Designing a minibinder against an IclR helix-turn-helix domain protein

A tyrosine, with its broad aromatic ring, marks one end of a helical patch on the target, an IclR helix-turn-helix domain protein from Sphingomonadaceae. The binder is a 65-residue minibinder whose first two helices are joined by a short loop. All structures and outcomes here are computed, with each edit's effect inferred from a modelled complex and never measured.

Target: MRDGLKASYAAPAVEKAFEILEMLRRQPGGALVSEMAVLLGRSVGELFRIVVVLEKMGYLQKSSADDRYSVSYKLLDLAFHATPAQDVVAAARPFMRQLASEAAQSCHLVVVNGAKGLVIHREENPGTRGFSLRLGAEVDLMTSCSGQVLLAFTTEDQRASLLHAIGYEAYASNVARLAAVRKRGYEQRKSAITGGVTDISFPICGRDGFGAAALTIPFLGQIGGSQAAELIAARALLKEAAAATSIALGHRPV

Starting binder: SKLEEIKEAIEDYIDILQIAIDWMEEIRKRAKPGPKKLVEKVIKELEDEKEIAEIMLEEVEELLA

Each candidate is an edit of the incumbent, the best design so far, and is compared with it. Edits are always to the binder, and every residue numbered above 150 belongs to the target.

1. Problem: What follows from Ile19→Val, in the binder's first helix? Solution: Predicted affinity decreases sharply, and Ile19 stays. Isoleucine rests against the target's Ala179 and Lys183, whereas the shorter valine reaches only Ala179. The binder's Arg30 also stops packing against Glu156. Reduced nonpolar coverage may contribute, though these small changes hardly explain so large a drop.

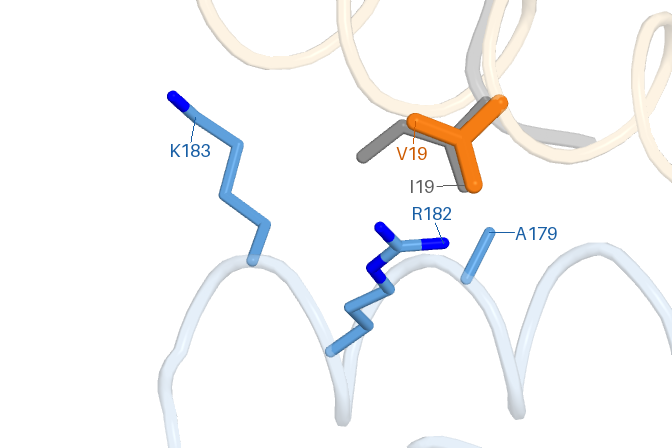
Ile19→Val beside Ala179, Arg182 and Lys183, with the old side chain gray, the new one orange and target residues blue. Throughout, dashed lines are the polar contacts of just the one model drawn; a bond that most other predictions lack is treated as absent in the text.

2. Problem: How does Glu26→Arg, a charge reversal in the first helix, fare? Solution: It decreases predicted affinity and is discarded. Glutamate forms a salt bridge with the target's Arg159 while lying near the like-charged Glu156. Arginine pairs with Glu156 instead, and the binder's Arg30 loses its own salt bridge and packing there. The edit apparently gives up Arg159 only to compete for a partner already taken.

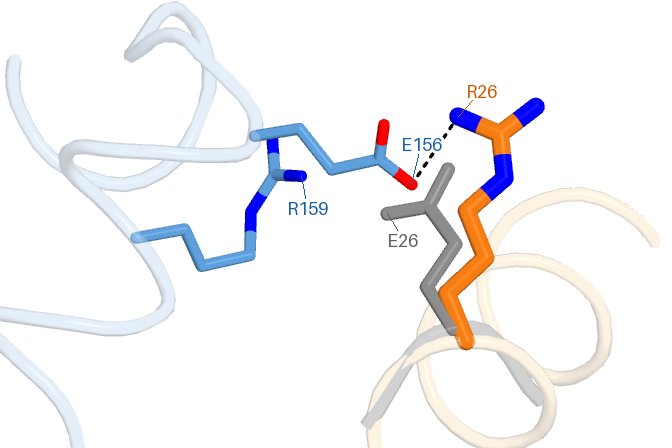
Glu26→Arg with the target's Glu156 and Arg159.

3. Problem: What does Val42→Ala do in the second helix? Solution: Predicted affinity is about the same, so the incumbent stands. Valine only grazes the target's Ala172 and Val175, and alanine still brushes Ala172, so little is given up. The binder's Ile19 also slips off Lys183, suggesting that this contact alone does not account for the first candidate's result.

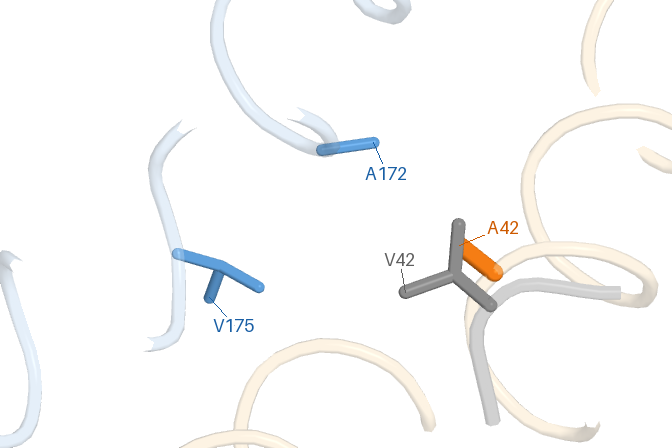
Val42→Ala with the target's Ala172 and Val175.

4. Problem: What is the effect of Leu38→Gly, also in the second helix? Solution: There is no appreciable change in predicted affinity, and Leu38 is retained. Leucine lies against the target's Tyr168 and Glu169, while glycine makes no lasting contact. The binder's Met24 also leaves Tyr171, and Arg30 loses its packing on Glu156 and salt bridge with Asp157. These contacts seem dispensable.

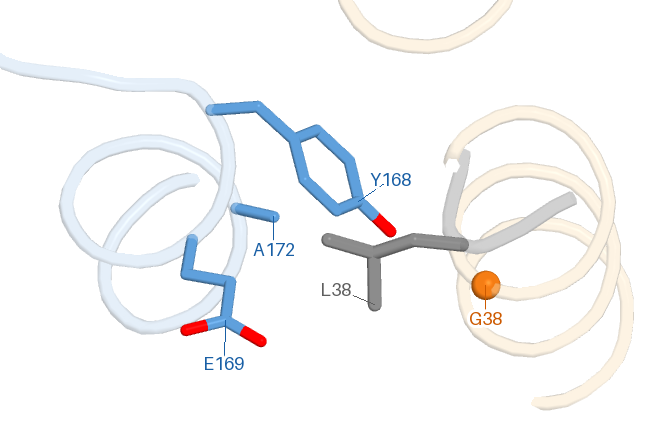
Leu38→Gly with the target's Tyr168, Glu169 and Ala172.

5. Problem: And Pro35→Asn, at the start of the second helix? Solution: Predicted affinity increases, making this candidate the incumbent. Both residues sit against the target's Tyr168, and the binder's Trp23 loses contact with Val175, so the contacts do not explain the gain. Asparagine is less constrained than proline and may let the end of the helix settle more comfortably.

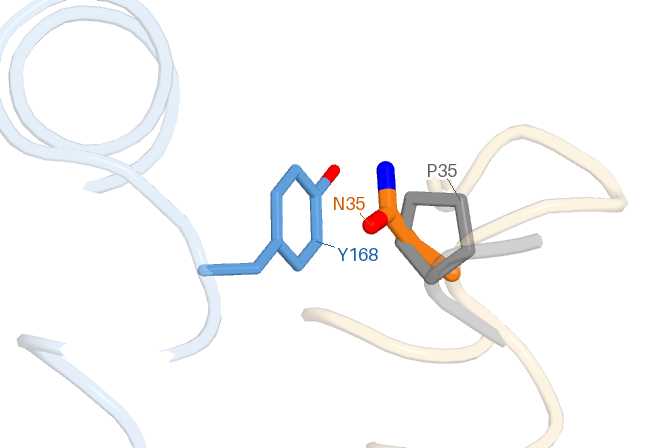
Pro35→Asn with the target's Tyr168.

6. Problem: What happens with Ile27→Asp, late in the first helix? Solution: A decrease in predicted affinity rules it out. Isoleucine nestles among the target's Leu163, Tyr168 and Tyr171. Aspartate keeps only Tyr168 and forms a salt bridge with Arg159, which the binder's Glu26 loses. Met24 also leaves Ala172, and Arg30 leaves Ala160. The new ion pair probably cannot repay the cost of putting a charge in a hydrophobic cluster.

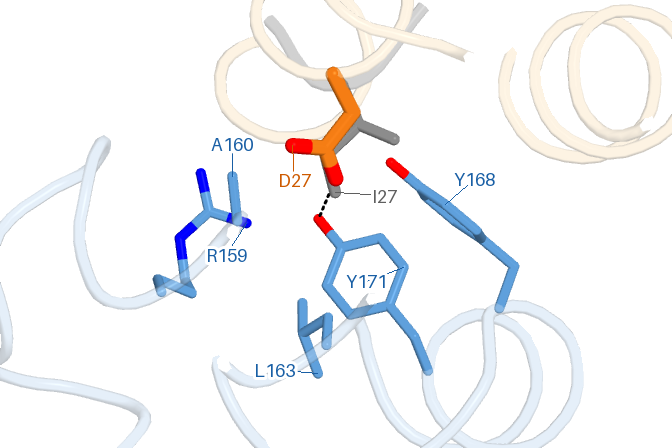
Ile27→Asp with the target's Arg159, Ala160, Leu163, Tyr168 and Tyr171.

7. Problem: Where does Leu46→Ala, in the second helix, leave the design? Solution: Predicted affinity decreases steeply, so Leu46 remains. Leucine only skims the target's Val175 and Ala176, and alanine has no stable contact, while the binder's Trp23 regains Val175. Such light contacts explain the drop poorly. Leucine may instead brace the binder's helices in the arrangement that fits the target.

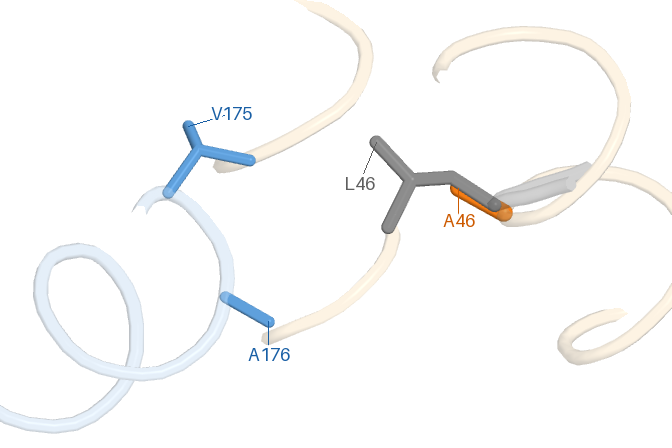
Leu46→Ala with the target's Val175 and Ala176.

8. Problem: What comes of Pro33→Gly, in the loop? Solution: This edit increases predicted affinity and joins Asn35 in the new incumbent. Neither residue has a steady contact with the target. Elsewhere, the binder's Trp23 recovers Val175 and Arg30 stops packing against Glu156. The benefit is presumably indirect, perhaps because glycine allows backbone angles that proline forbids.

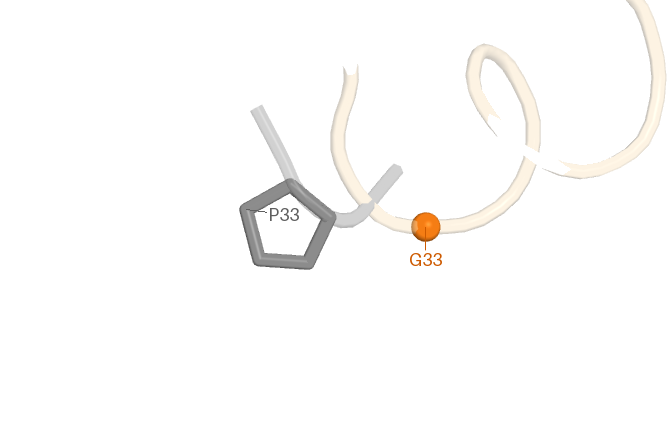
Pro33→Gly, with no target residue close enough to be drawn.

9. Problem: How does Ile27→Asp fare now that Gly33 and Asn35 are both present? Solution: Predicted affinity again decreases, and Ile27 is kept. Aspartate makes only glancing contact with the target's Leu163, Tyr168 and Tyr171, where isoleucine fits snugly. The binder's Trp23 loses Val175 and Glu26 loses its salt bridge with Arg159, although Asp12 gains packing and a salt bridge with Lys183. Both backgrounds suggest that position 27 needs a hydrophobic side chain.

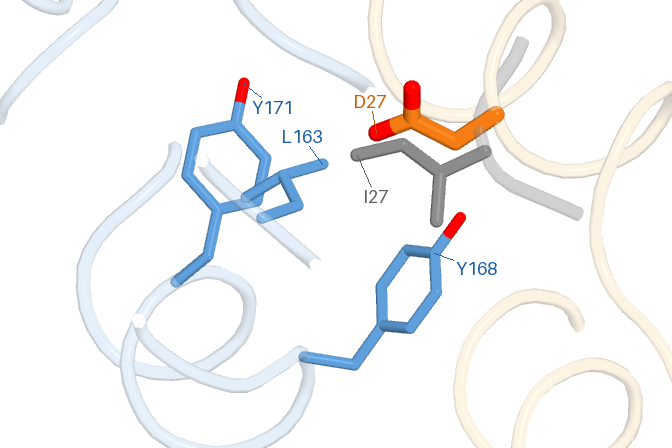
Ile27→Asp with the target's Leu163, Tyr168 and Tyr171.

10. Problem: What if the first helix takes Glu26→Gln? Solution: Predicted affinity holds roughly level, and the incumbent is unchanged. Glutamine still lies against the target's Glu156, without the charge repulsion, and replaces the salt bridge to Arg159 with a hydrogen bond. These effects may cancel. Taken with the arginine candidate, this suggests that partnering Arg159 matters more than carrying a negative charge.

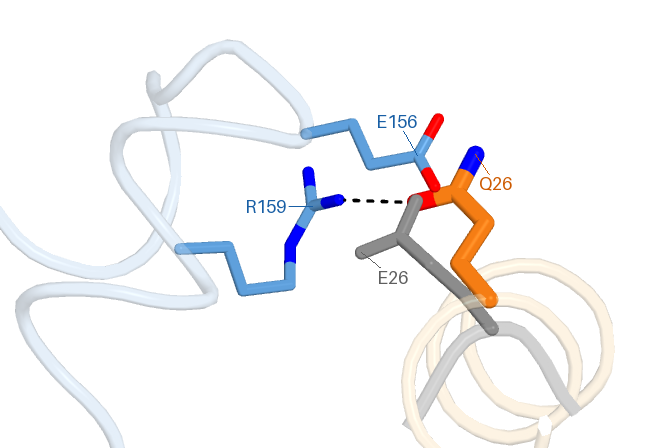
Glu26→Gln with the target's Glu156 and Arg159.

11. Problem: What does Ile10→Leu bring, early in the first helix? Solution: It leaves predicted affinity essentially unchanged and is not adopted. Neither side chain engages the target consistently, and exchanging similar hydrophobic residues away from the interface probably disturbs little.

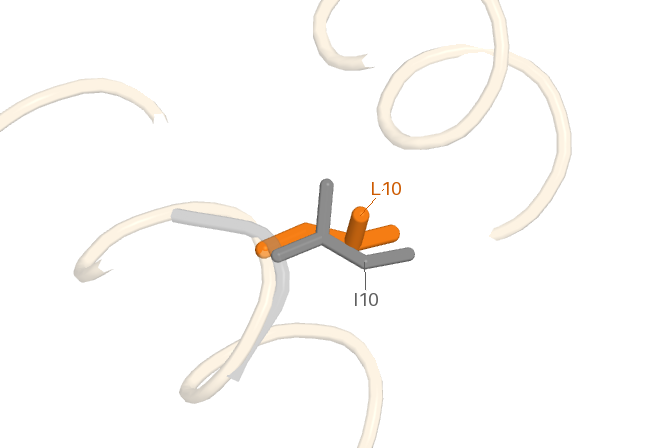
Ile10→Leu, with no target residue near enough to be shown.

12. Problem: What is the result of Trp23→Leu, in the first helix? Solution: Predicted affinity decreases, so Trp23 stays. Its broad indole ring spans the target's Ala152, Arg159, Val175, Leu178, Ala179 and Arg182, of which leucine keeps only Val175, Ala179 and Arg182. The binder's Asp12 gains packing and a salt bridge with Lys183, and Ile19 reaches Arg182, but these evidently do not make up for the underfilled pocket.

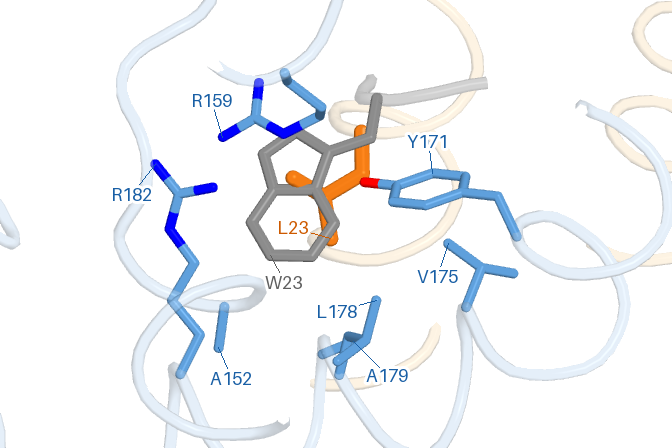
Trp23→Leu with the target's Ala152, Arg159, Tyr171, Val175, Leu178, Ala179 and Arg182.

13. Problem: How does the design respond to Ala31→Leu, in the loop? Solution: A large decrease in predicted affinity follows, and Ala31 is retained. Leucine touches the target's Tyr168 as alanine does, but the binder's Leu38 and Val39 both lose that ring. The extra bulk likely holds the second helix away from the tyrosine.

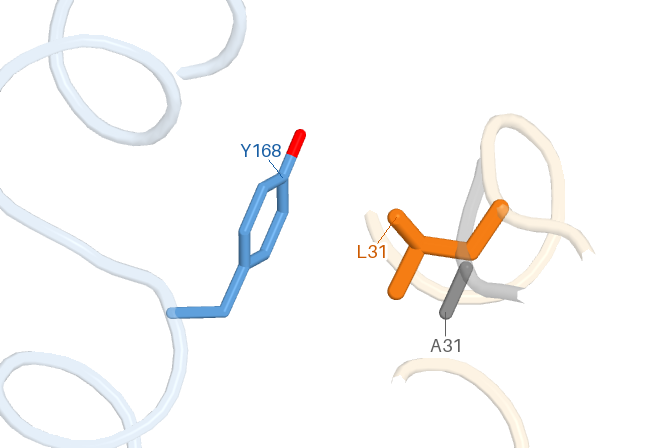
Ala31→Leu with the target's Tyr168.

14. Problem: What about Leu38→Phe, in the second helix? Solution: Predicted affinity decreases, and the incumbent stands. Phenylalanine keeps the target's Glu169 but trades Tyr168 for Ala172, and the binder's Val39 loses Tyr168 too. Since glycine was tolerated here in the starting design, crowding by the ring is a likelier cause than the loss of leucine's contacts.

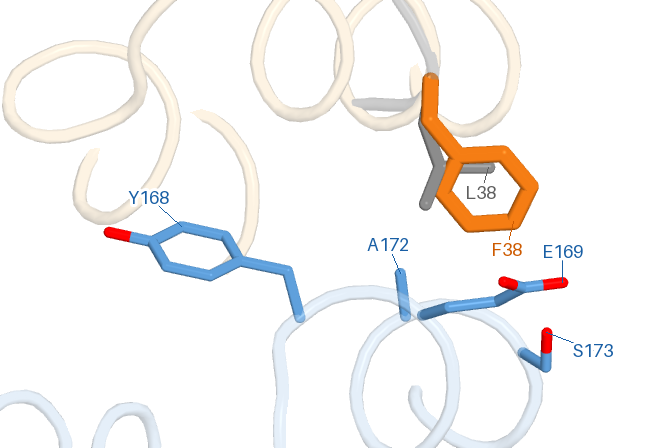
Leu38→Phe with the target's Tyr168, Glu169, Ala172 and Ser173.

15. Problem: What does Arg30→Lys do at the end of the first helix? Solution: Predicted affinity scarcely moves, so Arg30 remains. Arginine rests on the target's Ala160, whereas lysine keeps the positive charge but merely brushes Tyr168. The Ala160 contact appears to contribute little.

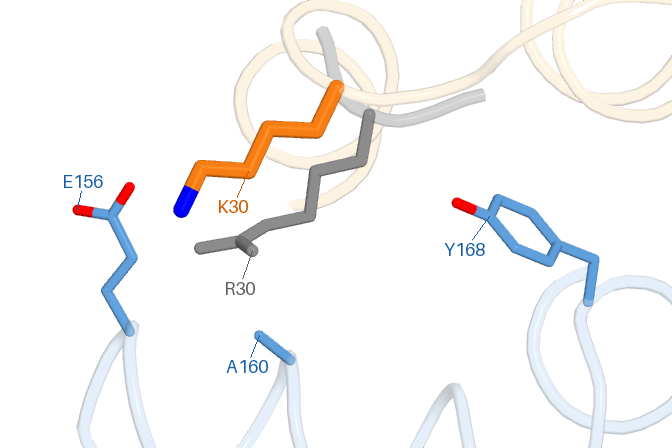
Arg30→Lys with the target's Glu156, Ala160 and Tyr168.

The best design overall is candidate 8, which carries Pro33→Gly and Pro35→Asn. Its predicted affinity is far higher than that of the start, and its interface is modelled with confidence.

Final binder: SKLEEIKEAIEDYIDILQIAIDWMEEIRKRAKGGNKKLVEKVIKELEDEKEIAEIMLEEVEELLA

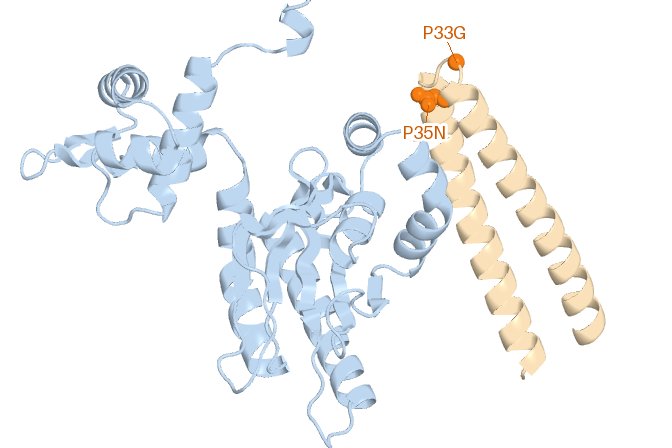
The final complex, with the target pale blue, the binder pale orange and the side chains that differ from the start as orange spheres.

For this target, the predictions favor a hydrophobic face on the binder's first helix. That means a large aromatic at position 23, between the target's Arg159, Leu178 and Arg182, a nonpolar side chain at 27 against Leu163, Tyr168 and Tyr171, and isoleucine over valine at 19. Position 26 suits glutamate or glutamine as a partner for Arg159. The binder's Asp15, Ile16, Ala20, Met24 and Val39 also line the modelled interface but are untested.

Around the target's Tyr168, the predictions favor leaving room, with alanine at binder position 31 and nothing as bulky as phenylalanine at 38. They prefer glycine at 33 and asparagine at 35 to proline, and leucine at 46 despite its faint contact. Positions 10, 30 and 42 tolerate the modest changes tried. Expected affinity suffers from aspartate at 27, arginine at 26, added bulk at 31 or 38, and smaller side chains at 19, 23 or 46.